# Fitting a minibinder to an acyl carrier protein

Let's begin with the surface our binder covers: a stretch of helices and adjoining loops, with a mix of greasy and polar side chains. It belongs to an acyl carrier protein from Actinomycetota.

Here is the target: MTPPTIDDIRRRIAAILDIPEERAASEVELGDLVADSFRLVEMAIQIQDDYDVMFGQQDVAQLRTVGDLAELVHSRLSP

And here is our 70-residue starting binder: SSSEEEERIAEAFAFVLRAGGGYPEEEVEEKVKKFRELADEGDKFKARLYMVVEIQKIERREEEERRRRQ

Modelled complex:
Amino acid sequence: MTPPTIDDIRRRIAAILDIPEERAASEVELGDLVADSFRLVEMAIQIQDDYDVMFGQQDVAQLRTVGDLAELVHSRLSP
Amino acid sequence: SSSEEEERIAEAFAFVLRAGGGYPEEEVEEKVKKFRELADEGDKFKARLYMVVEIQKIERREEEERRRRQ
């Protein structure tokens, strides 16, 4: 199986939130995806589980957009 | 967005850091200050995720220690 791409991860973010992929373009701020920040935190936890990655405090500080999250996850994938 | 709600969460975070993490007061206050700074940016998601990530770190360390002892 090929490793997931950044775009695969972006699409997974949209799927977890149950929103159209068009609403989760890379430039969209994470805070703008859905009104309920609780759903966003649950999504981030599910992403950690889906891809077997763990975020640190420096990672969280740098997150702003969907693309930021997808790139972070991609950079942490196990070889 | 509610600043009062975020402050209540900050206080709960501090409690968990002390009781669960065993951090000295200086480190507790530093981590809670970071939470407050993120919340002040107006992004509830980022602040709350930071808190969750710190709690996960504590839990993971404890779980790994238990496994090594079994």
């Amino acid at each position: 199986m090929t490793p997931p791409t950044i775009d695969d991860i972006r699409r997974r973010i949209a799927a977890i939130l149950d929103i159209p992929e068009e609403r989760a373009a890379s430039e969209v701020e994470l805070g703008d995806l859905v009104a309920d920040s609780f759903r966003l935190v649950e999504m981030a936890i599910q992403i950690q589980d889906d891809y077997d990655v763990m975020f640190g405090q420096q990672d969280v500080a740098q997150l702003r957009t969907v693309g930021d999250l997808a790139e972070l996850v991609h950079s942490r994938l196990s070889p | 967005s509610s600043s009062e709600e975020e402050e209540r969460i900050a206080e709960a975070f501090a409690f968990v850091l002390r009781a669960g993490g065993g951090y000295p007061e200086e480190e507790v206050e530093e981590k809670v200050k970071k939470f407050r700074e993120l919340a002040d940016e107006g992004d509830k998601f980022k602040a709350r995720l930071y808190m969750v990530v710190e709690i996960q770190k504590i839990e993971r360390r404890e779980e790994e220690e238990r496994r090594r002892r079994q």

Nothing here has been made or tested; all structures and binding effects are computed. We compare each variant with the reference, the best design so far. That is initially the starting binder, which has no reliable placement on the target. Replacements are always in the binder.

## 1. L49A

The predicted effect of L49A is weaker binding. It trims a hydrophobic side chain in binder helix 3, but neither version settles on the target, so we have no contacts to explain the loss.

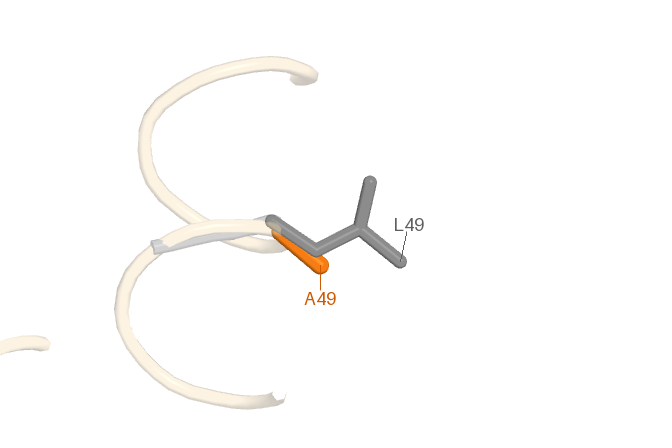
L49A, with the old binder overlaid on the new pose and no target residue near enough to draw; in these close-ups old side chains are gray, new ones orange and target residues blue. Throughout, dashed lines are the polar contacts of just the one model drawn; the text goes by what most predictions agree on, which may be fewer bonds.

## 2. K57H/R60Y

Upon K57H/R60Y, the complex is predicted to form about as readily. We do get a pose: both new helix 3 rings lie against target M54, and H57 hydrogen-bonds to the backbone of target F55. Without a gain, though, the reference stays.

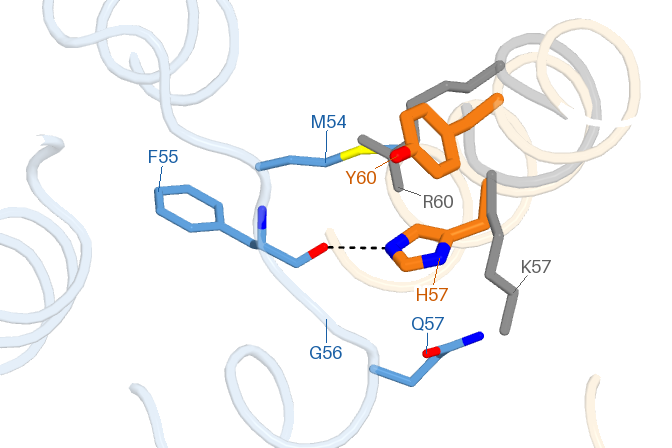
K57H/R60Y with target M54, F55, G56 and Q57.

## 3. L49R/Y50M/R60Q

Under L49R/Y50M/R60Q, modelled binding is worse. Helix 3 trades a leucine for a charge, and loses a ring and another charge. With no trustworthy pose before or after, the cause is unclear.

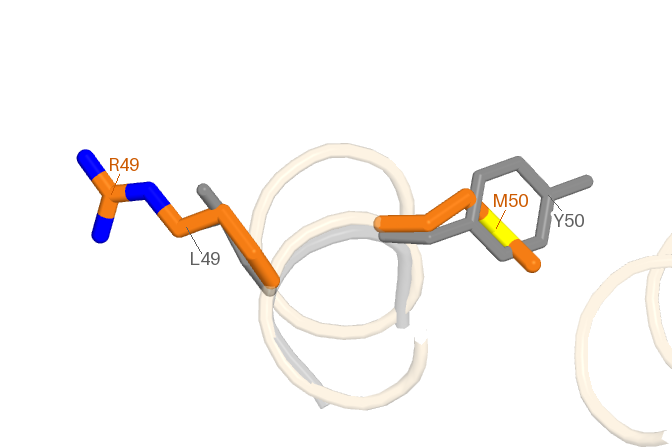
L49R and Y50M, with the old binder overlaid on the new pose and no target residue in range.

## 4. S3E/R8A

Following S3E/R8A, the binder is expected to bind more tightly, and this becomes our reference. It now has a defined pose, yet neither helix 1 position keeps steady contact with the target. Perhaps the pair steadies the helix, or the added negative charge helps; the contacts don't say.

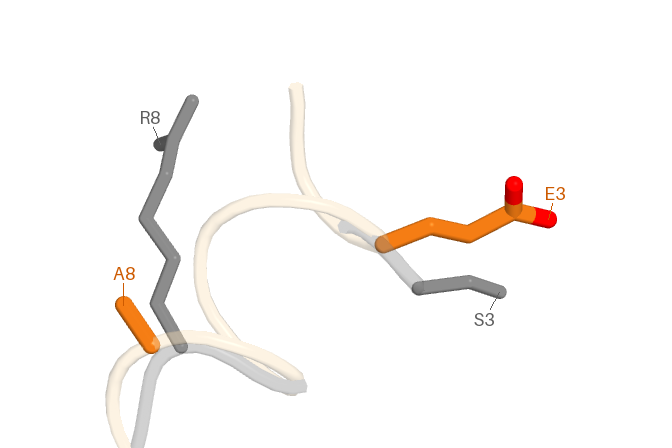
S3E/R8A, with the old binder overlaid on the new pose and no target residue close enough to show.

## 5. R48K/Q56N/R60K

For this binder, R48K/Q56N/R60K greatly hinders predicted binding. In the reference, R48 hydrogen-bonds to target S37, Q56 hydrogen-bonds to target Q48, and both Q56 and R60 rest on target M54. The replacements look conservative, but each shortens the reach, and together they leave no dependable pose.

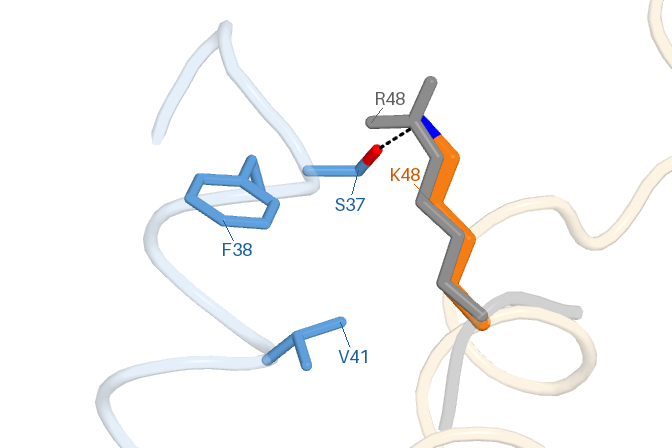
R48K beside target S37, F38 and V41.

## 6. R48L

R48L is predicted to make a far better binder, and we carry it forward. Arginine's hydrogen bond to target S37 gives way to leucine nestling against S37, F38 and V41. Binder K44 also meets S37, while V53 and E54 lose hold of target Q57. This single replacement suggests that the largely greasy patch prefers a nonpolar partner to a charge.

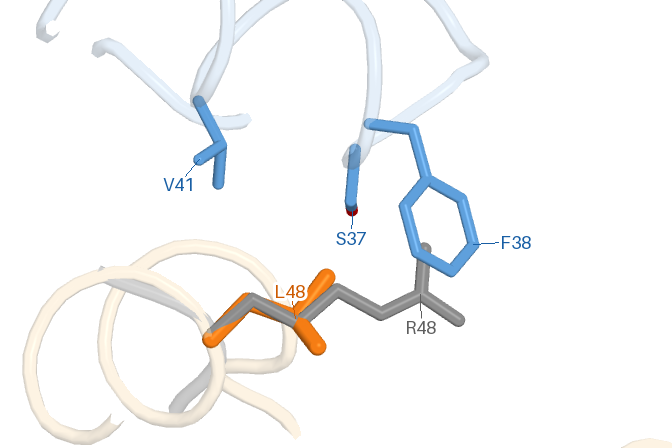
R48L among target S37, F38 and V41.

## 7. K57E

The expected effect of K57E is that binding gets neither stronger nor weaker. Neither side chain holds a steady target contact, which probably explains why reversing the charge matters so little. We keep lysine.

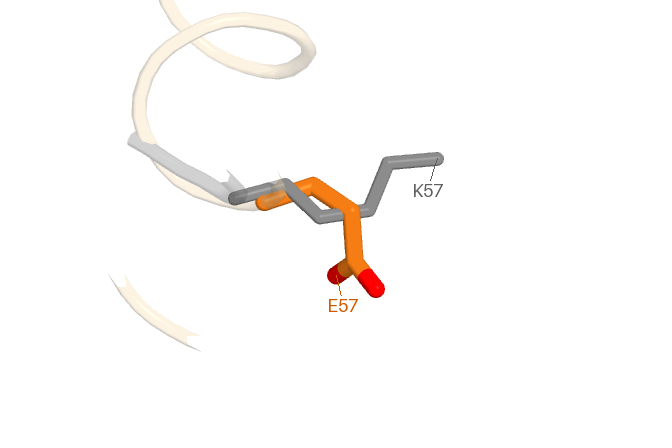
K57E, with no target residue near enough to draw.

## 8. K34Q/L49E

Upon K34Q/L49E, the modelled complex forms far less readily and loses its defined pose. K34, in helix 2, only grazes target Q57 in the reference, whereas L49 sits against target A44 and V60. A carboxylate in that nonpolar spot is the likelier culprit, though this pair cannot prove it.

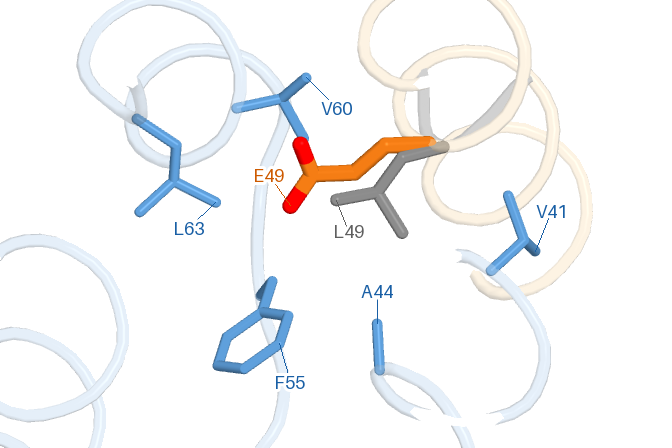
L49E overlaid on the earlier pose, with target V41, A44, F55, V60 and L63.

## 9. L49I

Under L49I, predicted binding is far worse. Leucine's fit against target A44 and V60 gives way to no reliable pose at all. Isoleucine is just as greasy but branches nearer the backbone, so we can infer that shape matters here too.

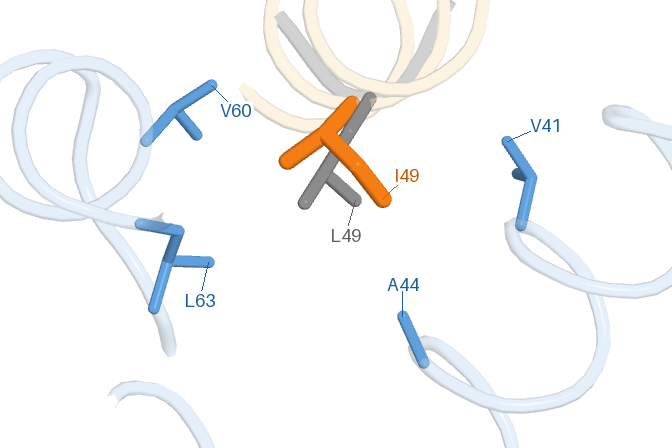
L49I overlaid on the earlier pose, with target V41, A44, V60 and L63.

## 10. K44H/L48Y/E62L

Following K44H/L48Y/E62L, the binder is predicted to bind about as tightly as the reference. H44 merely brushes target S37, Y48 keeps only a faint touch on target V41, and position 62 makes no steady contact either way. The thinner packing doesn't explain the even result, and the reference stands.

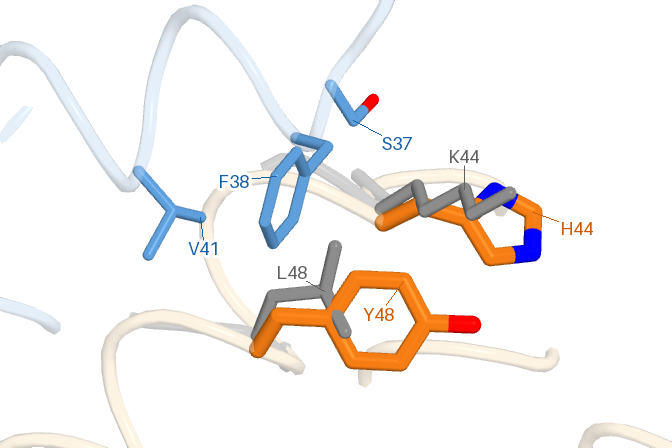
L48Y and K44H near target S37, F38 and V41.

## 11. Y50Q/V53Y/R60F

For this binder, Y50Q/V53Y/R60F severely hinders modelled binding, and the pose becomes uncertain. In the reference, Y50 leans on target Q57, R60 on M54, and V53 on F55, G56 and V60. Tyrosine may be too bulky for valine's place, but any of the three could contribute.

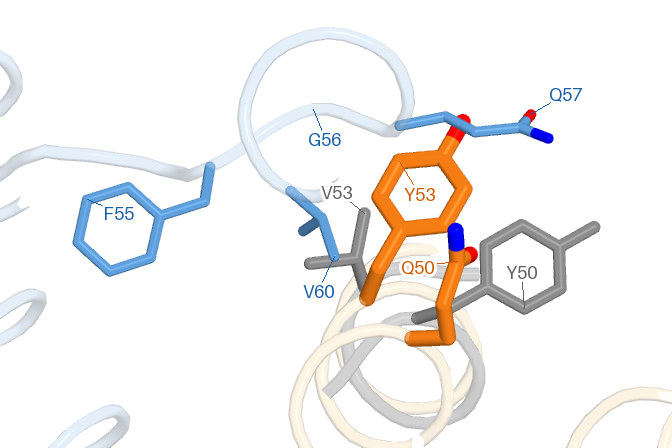
V53Y and Y50Q with target F55, G56, Q57 and V60.

## 12. I9M/Y50M/Q56R

With I9M/Y50M/Q56R, we have what is predicted to be a far worse binder. Yet M50 extends from target Q57 to V60 and A61, and R56 trades target Q48 and M54 for packing on I45 and a salt bridge to D49. Position 9 loses its light touch on target F38, binder K44 gains F38, and binder L48 leaves S37. Attractive new contacts, then, don't guarantee a better prediction.

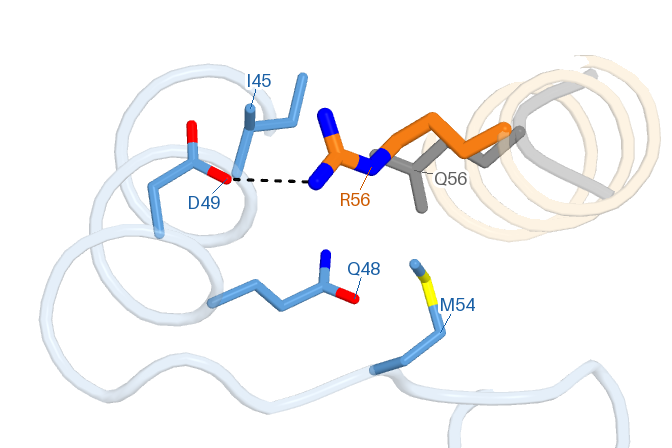
Q56R with target I45, Q48, D49 and M54.

## 13. F45Y

The computed effect of F45Y is weaker binding. Phenylalanine, in helix 3, lies against target L30, L40 and V41. Tyrosine keeps L30 and L40 but swaps V41 for G31 and S37, and binder K46 comes off target V60. The added hydroxyl seems to shift the ring from its hydrophobic seat.

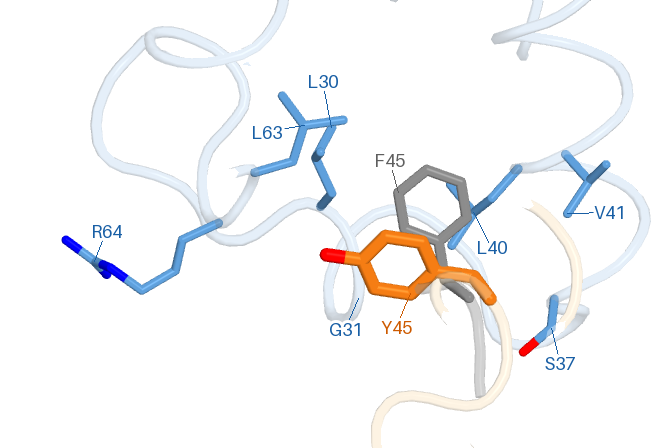
F45Y with target L30, G31, S37, L40, V41, L63 and R64.

## 14. I9L/V53A

Upon I9L/V53A, the complex is predicted to form far less readily, with no settled pose. I9 only skims target F38 in the reference, so suspicion falls on alanine, which may be too small to cover target F55, G56 and V60 as valine does.

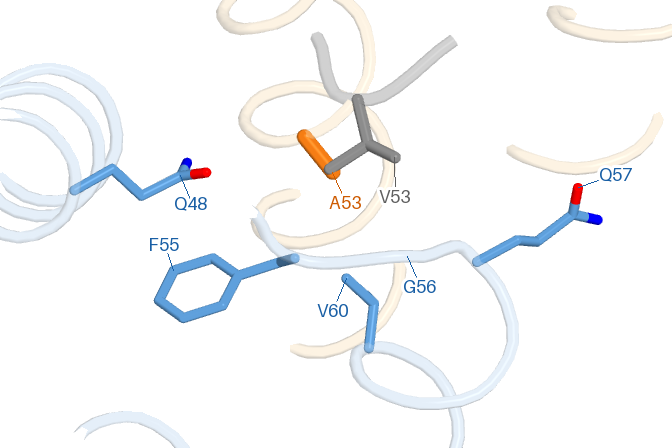
V53A with target Q48, F55, G56, Q57 and V60.

## 15. K31H/K44L/Y50H

Under K31H/K44L/Y50H, computed binding is better, and we adopt all three. Where tyrosine only rests on target Q57, H50 adds hydrogen bonds, including a backbone one. L44 keeps the contact with target S37, and position 31, in helix 2, still makes no steady contact.

Elsewhere, binder F45 gains a backbone hydrogen bond to S37, V53 regains Q57, and K46 moves a backbone hydrogen bond from target A61 to V60. Histidine plausibly suits the glutamine's amide, but the credit belongs to the set.

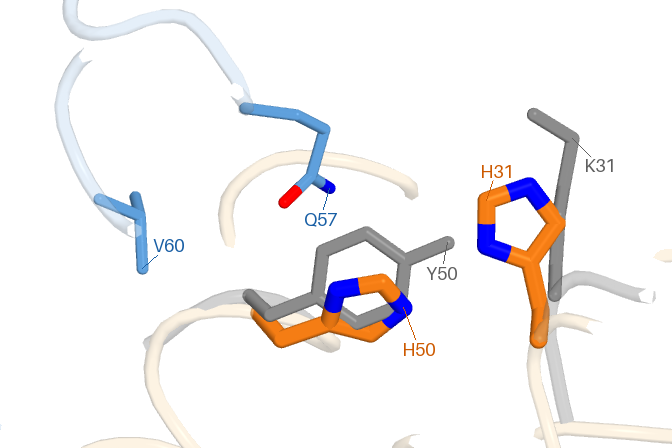
Y50H and K31H, with target Q57 and V60.

## 16. L48Y/H50Y

Following L48Y/H50Y, the binder is expected to bind less tightly. Y48 retains only target F38, and Y50 keeps the backbone bond and packing with target Q57 but loses histidine's other hydrogen bond. Binder L44 and F45 both lose target S37, although K46 regains A61 and L49 picks up A44. Since L48Y is tolerated in variant 10, position 50 may matter more.

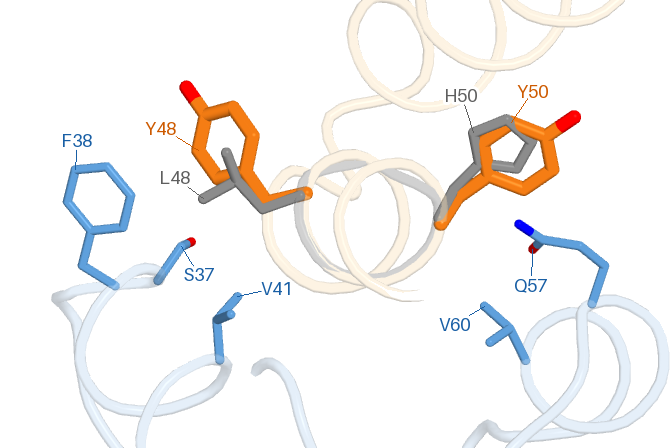
L48Y/H50Y with target S37, F38, V41, Q57 and V60.

## 17. L49D/K57D

For this binder, L49D/K57D strongly hinders predicted binding and leaves the pose unresolved. L49 lies against target V60 in the reference, while K57 just skims target Q57. Given the neutral K57E earlier, a short, charged side chain at 49 is the likelier cause.

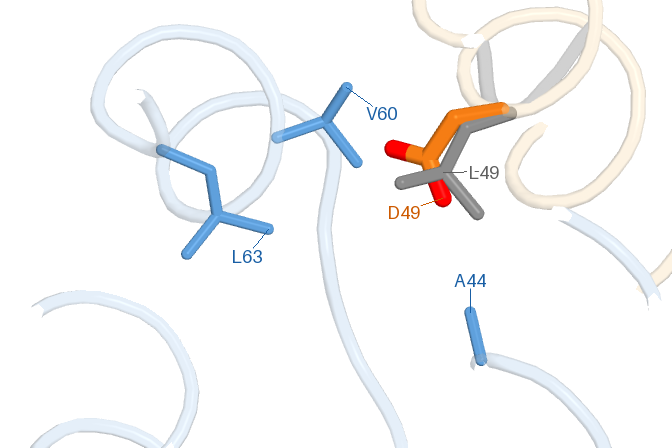
L49D overlaid on the earlier pose, with target A44, V60 and L63.

## 18. F45V/H50S/E54D

F45V/H50S/E54D is expected to give a far worse binder, with no dependable placement. All three side chains shrink. Valine presumably cannot span target L30, L40 and V41, while serine and aspartate may fall short of target Q57, to which H50 and E54 hydrogen-bond. We can't separate these effects.

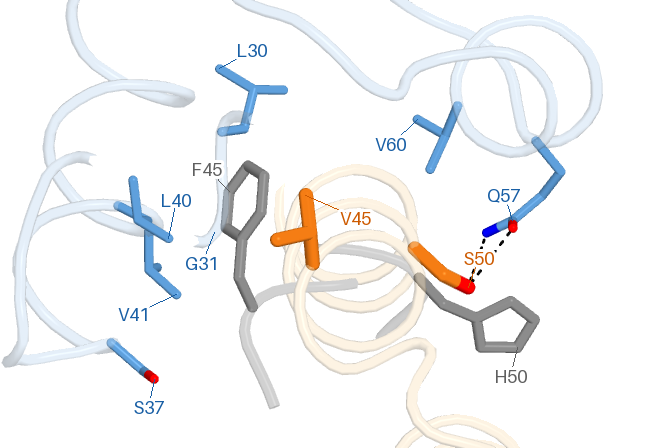
F45V and H50S with target L30, G31, S37, L40, V41, Q57 and V60.

## What this target wants

The overall best is variant 15, which carries S3E/R8A/K31H/K44L/R48L/Y50H. Its modelled interface is confident, and it is predicted to bind far better than the start.

Here is its sequence: SSEEEEEAIAEAFAFVLRAGGGYPEEEVEEHVKKFRELADEGDLFKALLHMVVEIQKIERREEEERRRRQ

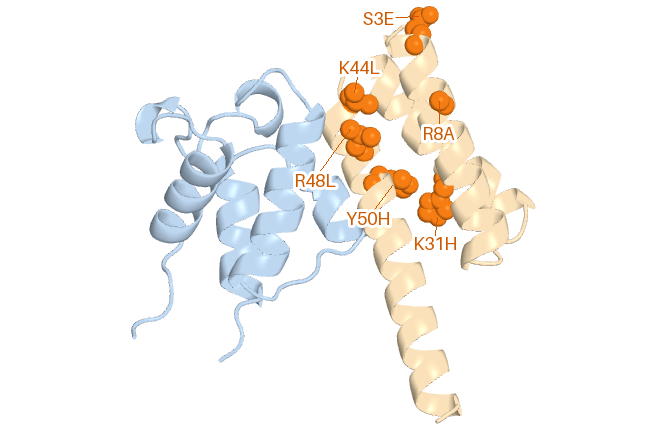
The final complex, with the target pale blue, the binder pale orange and side chains that differ from the start as orange spheres.

The predictions favor an interface carried by binder helix 3, with a well-fitted hydrophobic middle. That means phenylalanine at 45 for target L30, L40 and V41, leucine at 48 for S37, F38 and V41, leucine at 49 for V60, and probably valine at 53 for the F55–G56 loop and V60. Binder I9, L44 and V52 add packing against target F38, S37 and I45, respectively.

Around that middle, they favor polar groups with enough reach. Binder H50 and E54 hydrogen-bond to target Q57, Q56 to target Q48, and K46 to the backbone of target V60 and L63, while Q56 and R60 cover target M54.

They argue against a charge at 48, a hydroxyl on the ring at 45, and every replacement tried at 49, even isoleucine. More tentatively, since those replacements come in groups, they discourage resizing 53 or shortening the polar side chains around the edge.